Client: A lysine on one helix of this target meets the binder through a salt bridge, a backbone hydrogen bond and side-chain packing. The target is a glutaredoxin from unclassified Demerecviridae.

Its sequence: MSYFILGFETGCKPCNQLKELCSKLVVPYTFINAKEAGNETGILLKKIVKELPDEEQVVPALFKKLDSGNFVLVGTGINRNSLYLMEHYA

The starting minibinder: MKKFIKLFKKLKDFIKEVDPNGKIEVDDEEDDVAEYSSGKYRLKAILLSEDDDDLYHFALRDKKTGKALLAGNTNDDDEENDKFYKKFKKFLKQ

Predicted structure:
């Protein structure tokens, strides 16, 4: 099981905050730039976010990649994702 | 940064009030990471700063089981910090 963060590499304060939180909690993650063309994982994760209600279609989006290879959305936005990380890893 | 540590100290002081006989095992305060562990409880606090946006994150754990009892966040706004502190106290008093 591993974590993926979908977000913008520049101009995204909450994306940087989530990365910083993972670093301070020593939680490994792979960052996927939502603006990167041709990234198969990025395309998949964006589709998952696009199927959410409009108000939840925000970055950063945190995902678990299960050992099966399937992705499970943890949440979107800094508030929901930081609460999850603090509850499980702080 | 000073507001973060000030809030952490208020939370720590309340833990000492509700669990006064606990033996202090950890009591660390750094600019952006603070931790207190004594008696029944472990409190961890993390400050996230990005372009003048400060987020304060807290997790309270049961020390024996390691189970998260309360996790939450607030910011550098005094009203939001006061609301968080009241929520924290209400939780520990139940």
């Amino acid at each position: 099981m591993s974590y993926f963060i979908l977000g913008f590499e520049t101009g995204c304060k909450p994306c940087n905050q989530l990365k910083e939180l993972c670093s301070k909690l020593v939680v490994p993650y792979t960052f996927i730039n939502a603006k990167e063309a041709g990234n198969e994982t990025g395309i998949l994760l964006k589709k998952i976010v696009k199927e959410l209600p409009d108000e939840e279609q925000v970055v950063p989006a945190l995902f678990k990649k299960l050992d099966s290879g399937n992705f499970v959305l943890v949440g979107t936005g800094i508030n929901r994702n930081s609460l999850y990380l603090m509850e499980h890893y702080a | 940064m000073k507001k973060f540590i000030k809030l952490f100290k208020k939370l720590k002081d309340f833990i000492k009030e509700v669990d006064p006989n606990g033996k202090i095992e950890v009591d660390d305060e750094e600019d952006d990471v603070a931790e207190y562990s004594s008696g029944k409880y472990r409190l961890k606090a993390i400050l996230l700063s990005e372009d003048d946006d400060d987020l304060y994150h807290f997790a309270l754990r049961d020390k024996k089981t390691g189970k998260a009892l309360l996790a939450g966040n607030t910011n550098d706004d005094d009203e939001e910090n006061d609301k968080f502190y009241k929520k924290f106290k209400k939780f520990l008093k139940q």

How do they fit together?

Consultant: That lysine is target K24. The binder lays its strands across a helical face that includes target L21, L25 and M86, while an acidic loop reaches target K13. Both the structures and the verdicts on whether a swap strengthens, weakens or maintains binding come from computation, not measurement. Each variant is compared with the parent, the best design so far.

Client: Binder A71, on strand 5, rests against target E87. What does A71V do?

Consultant: It brings a large predicted gain and becomes the parent. Valine reaches target L83 and M86 as well as E87, and binder N73 gains a hydrogen bond to target N79. The branched side chain probably covers nonpolar surface that alanine leaves open.

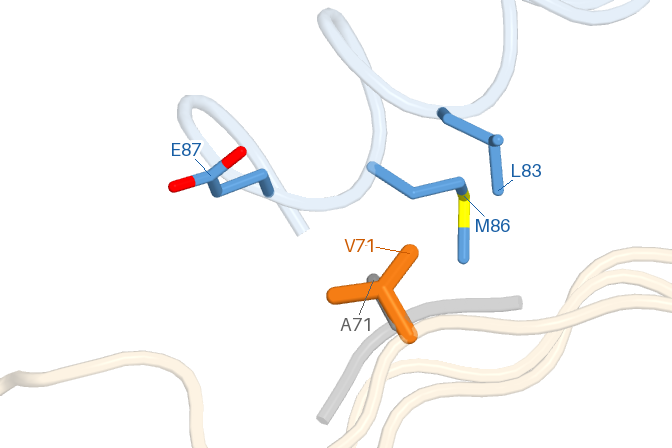
A71V beside target L83, M86 and E87, with the old side chain gray, the new one orange and target residues blue. Each close-up shows one of several predicted models, with close polar atoms joined by dashes; the description keeps to bonds found in a majority of the models.

Client: What about L48K with S49Y? Binder L48, on strand 3, lies against target Q17, E20 and L21, and loop residue S49 grazes E20.

Consultant: Computed binding goes down sharply, and the parent stays. No reliable arrangement of the complex emerges. A charge beside target L21 may spoil the packing, but the bulky tyrosine could also be responsible.

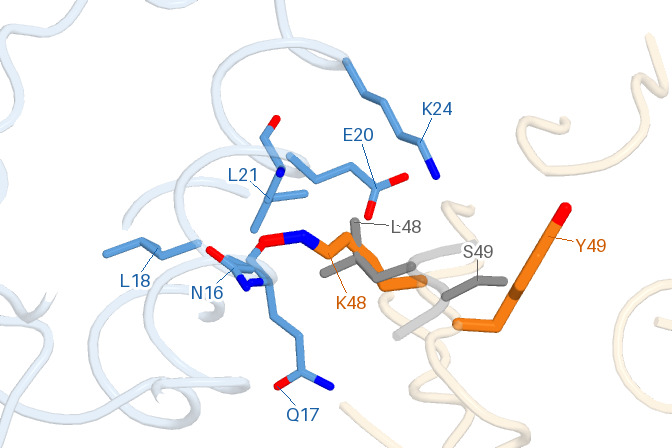
L48K and S49Y near target Q17, E20, L21 and K24.

Client: And K44W with F58V? Binder K44, on strand 3, contacts target A90, while F58, on strand 4, only brushes target M86.

Consultant: This is a far poorer predicted binder, with no dependable placement on the target. Tryptophan might crowd the interface, or losing phenylalanine might loosen the binder's own fold.

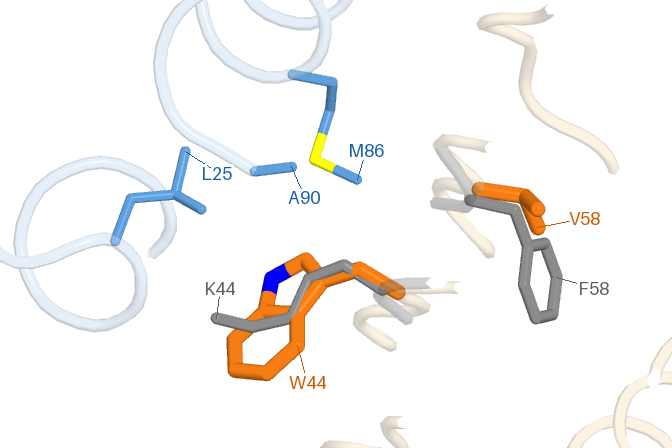
K44W and F58V with target L25, M86 and A90.

Client: Binder V71 sits against target L83, M86 and E87. How does V71W fare?

Consultant: The predicted effect is strongly negative. Tryptophan keeps target L83 and E87 but loses M86, and the bond from binder N73 to target N79 disappears. The spot seems to suit something larger than alanine yet much smaller than tryptophan.

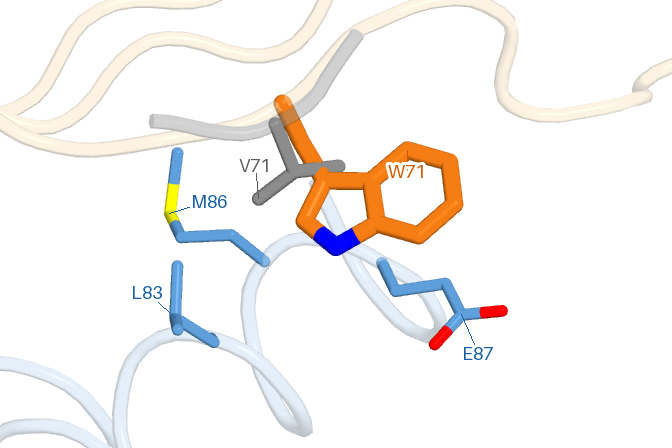
V71W against target L83, M86 and E87.

Client: Binder loop residue E50 touches target K13, N16 and Q17, hydrogen bonding to N16. What happens with E50D?

Consultant: Computed binding is about level, so E50 stays. The shorter aspartate touches only target K13, which suggests that the bond to N16 contributes little.

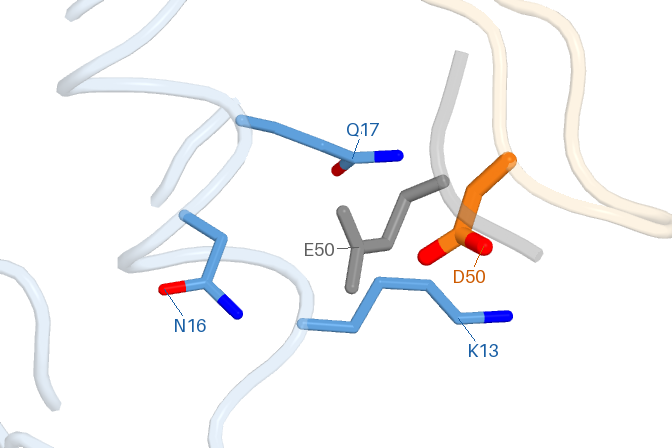
E50D near target K13, N16 and Q17.

Client: Consider L48I with R61I. Binder L48 covers target Q17, E20 and L21, and R61, on strand 4, hydrogen bonds to the target backbone at M86, E87 and A90.

Consultant: There is little predicted change, and neither swap is kept. I48 retains leucine's partners and adds target K24, while I61 gives up the hydrogen bonds and simply leans on target A90. Both swaps may be tolerated, or one may offset the other.

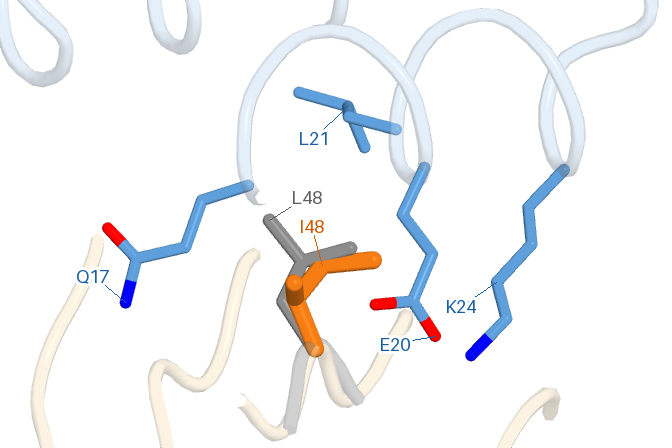
L48I among target Q17, E20, L21 and K24.

Client: What if that same leucine takes L48F, alongside A68T? Binder A68 sits in a loop against target E87.

Consultant: That gives a large predicted loss, and the complex is too uncertain to assign contacts. An aromatic ring may fit badly where leucine and isoleucine are accommodated, though threonine's part cannot be separated out.

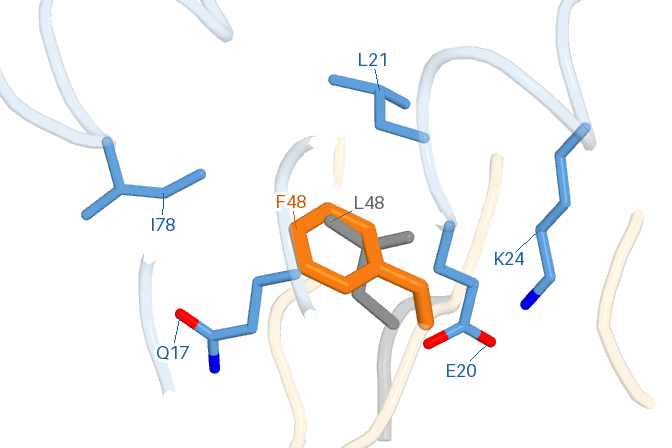
L48F with target Q17, E20, L21, K24 and I78.

Client: Binder I46, on strand 3, nestles among target L21, K24 and L25. What comes of I46Q?

Consultant: Computed binding goes far down, with no trustworthy docked structure. The two leucines and the lysine's carbon chain form a greasy patch, where a polar amide probably sheds water without finding good hydrogen bond partners.

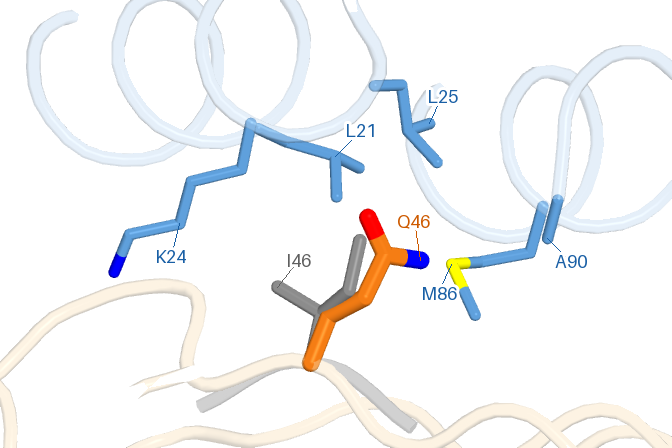
I46Q laid onto the parent's pose, near target L21, K24 and L25.

Client: And I46D, replacing that same isoleucine beside target K24?

Consultant: It is a much poorer predicted binder, again without a settled position. Aspartate could in principle pair with the lysine, but burying a charge against leucines likely costs more than that would return.

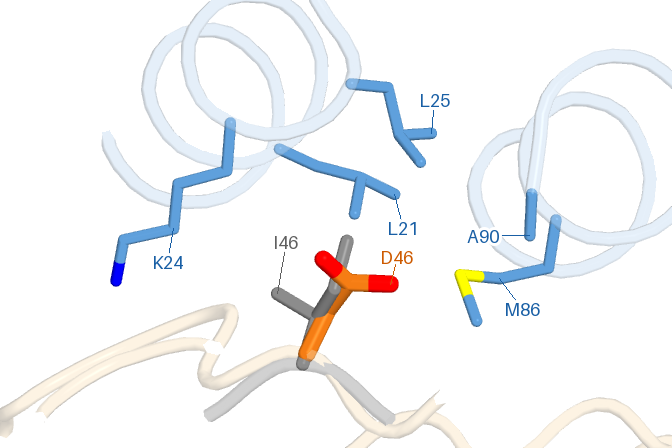
I46D overlaid on the parent's pose, with target L21, K24 and L25.

Client: How about V33A with L55H? Binder V33, on strand 2, contacts target K24, and L55, on strand 4, skims target Q17.

Consultant: The predicted effect is roughly neutral, leaving the parent in place. A33 has no stable target contact, and H55 still skims Q17. Binder D32 also stops packing against target K24, and binder D53 loses its salt bridge to target K13, so these contacts seem to have some slack.

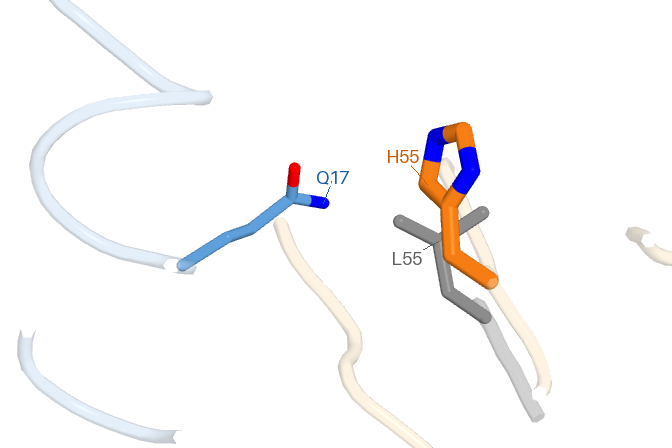
L55H beside target Q17.

Client: Take D32E with R61K. Binder loop residue D32 lies against target K24 in a salt bridge, and R61 bonds to the target backbone at M86, E87 and A90.

Consultant: Computed binding goes down, and the pair is dropped. E32 keeps its hold on K24 but sits close to the like charge of target E20. K61 bonds to E87 and A90, missing M86. Repulsion is a plausible cause, although neither swap is isolated.

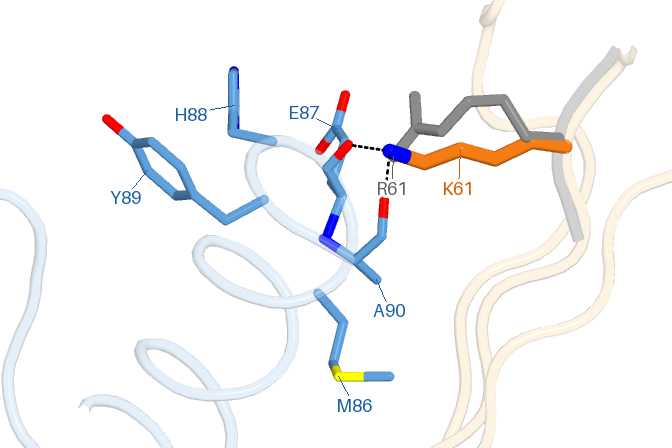
R61K alongside the target stretch from M86 to A90.

Client: What of I46W with A59Y? Binder I46 meets target L21, K24 and L25, and A59, on strand 4, meets target M86.

Consultant: The predicted loss is large, and no convincing complex forms. Both swaps put big rings where smaller side chains already reach the target, so either could prop the surfaces apart.

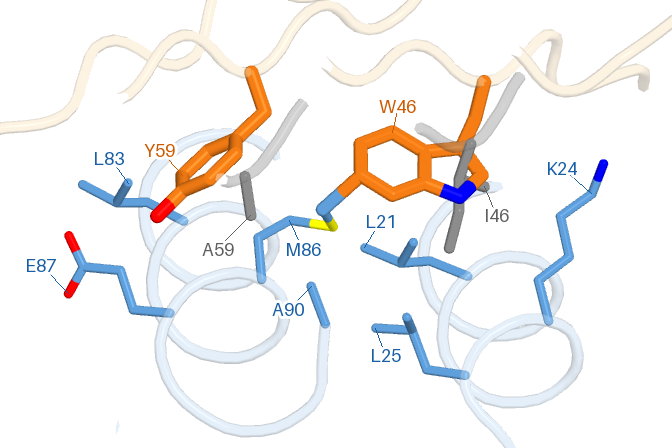
I46W and A59Y facing target L21, K24, L25 and M86.

Client: How does L47K with N73V fare? Binder L47, on strand 3, makes a backbone hydrogen bond to target K24, and N73, on strand 5, hydrogen bonds to target N79.

Consultant: The predicted effect is positive, and both swaps join A71V in the parent. K47 preserves the backbone bond, while V73 trades the polar contact for packing against target L83. Binder D32 loses its packing with target K24. Added nonpolar coverage of L83 may explain the gain, but the lysine could contribute too.

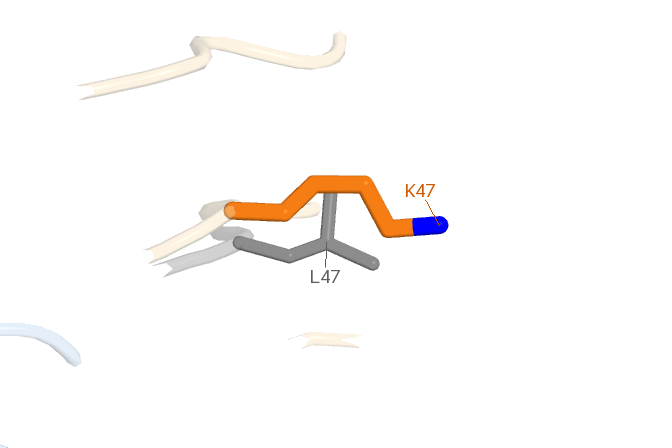
L47K, with no target residue close enough to be drawn.

Client: And H57P with R61K? Binder H57, on strand 4, touches target S82 and M86 and hydrogen bonds to S82. R61 still holds the target backbone at M86, E87 and A90.

Consultant: This variant is a better predicted binder and becomes the parent. P57 touches only M86, and K61 bonds to E87 and A90. Binder D32 regains its packing against target K24 and is no longer close to target E20. The local contacts do not explain the gain, and proline often disrupts strands, so a subtle repositioning is only a guess. R61K now appears in both a loss and a gain, leaving its own effect unclear.

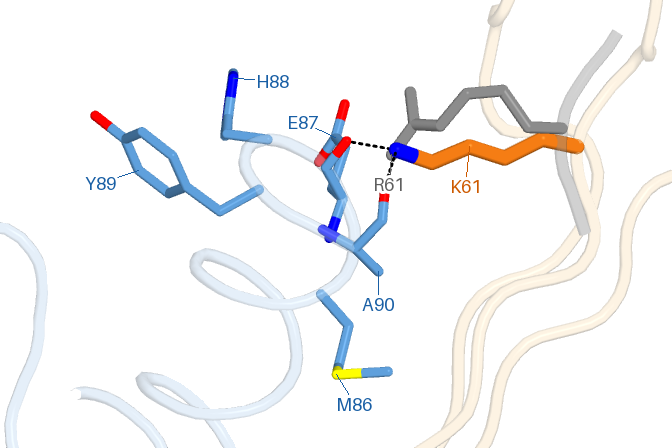
R61K near target M86, E87 and A90.

Client: What do V26I and K63A do? Binder V26 is on strand 1 and K63 in a loop, neither in regular contact with the target.

Consultant: Computed binding holds about steady, so neither is adopted. The replacements make no lasting contact either, which probably explains the indifference.

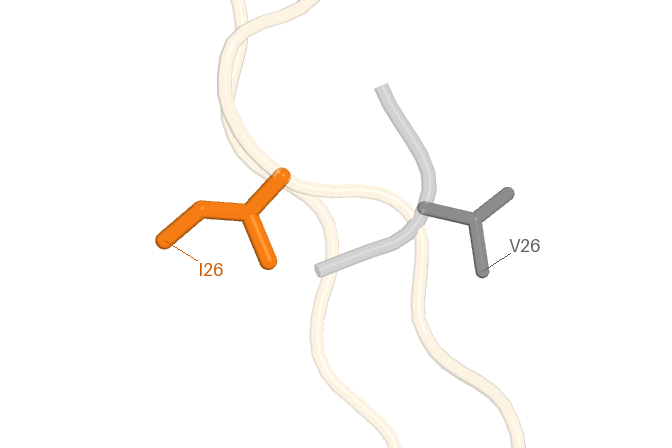
V26I, with the old binder laid onto the new pose and no target residue near enough to draw.

Client: And I24L with E79K? Binder I24, in a loop, and E79, on helix 2, also lack a stable target partner.

Consultant: Predicted binding is essentially unchanged, and the parent stands. Neither new residue engages the target, so even a charge reversal seems tolerated there.

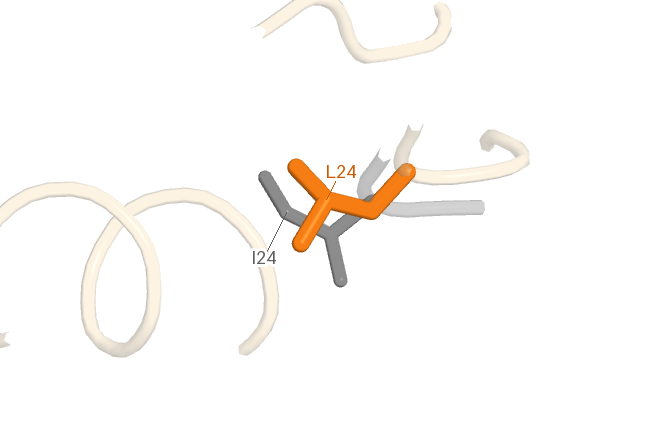
I24L, with no target residue within drawing range.

Client: Which design comes out best overall?

Consultant: The one carrying L47K, H57P, R61K, A71V and N73V. It is a far better predicted binder than the start, with a confidently modelled interface.

Its sequence: MKKFIKLFKKLKDFIKEVDPNGKIEVDDEEDDVAEYSSGKYRLKAIKLSEDDDDLYPFALKDKKTGKALLVGVTNDDDEENDKFYKKFKKFLKQ

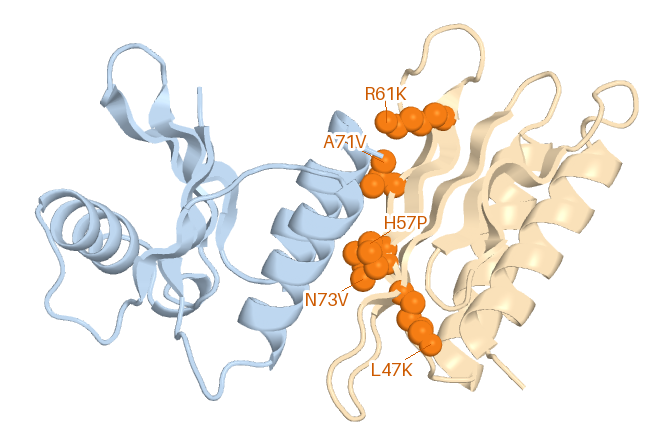
The whole final complex, target pale blue and binder pale orange, with side chains that differ from the start as orange spheres.

Client: So what does this target want from a binder?

Consultant: The predictions favor medium-sized aliphatic side chains at the center: isoleucine at binder 46 against target L21, K24 and L25, leucine or perhaps isoleucine at binder 48, and valine at binder 71 against target L83 and E87. Binder V73 by target L83, and compact P57 and A59 by target M86, fit that picture, though their evidence comes from paired swaps.

Around this center, the favored design sets binder D32 against target K24 and binder D51 and D53 against target K13. It also keeps a backbone hydrogen bond at binder 47 and a donor at binder 61 for the target backbone, although several rim contacts appear negotiable. The predictions argue against polar or charged residues at binder 46 and tryptophan at 71. Less certainly, they disfavor lysine at 48, aromatic bulk at 46, 48 or 59, and an acid reaching toward target E20.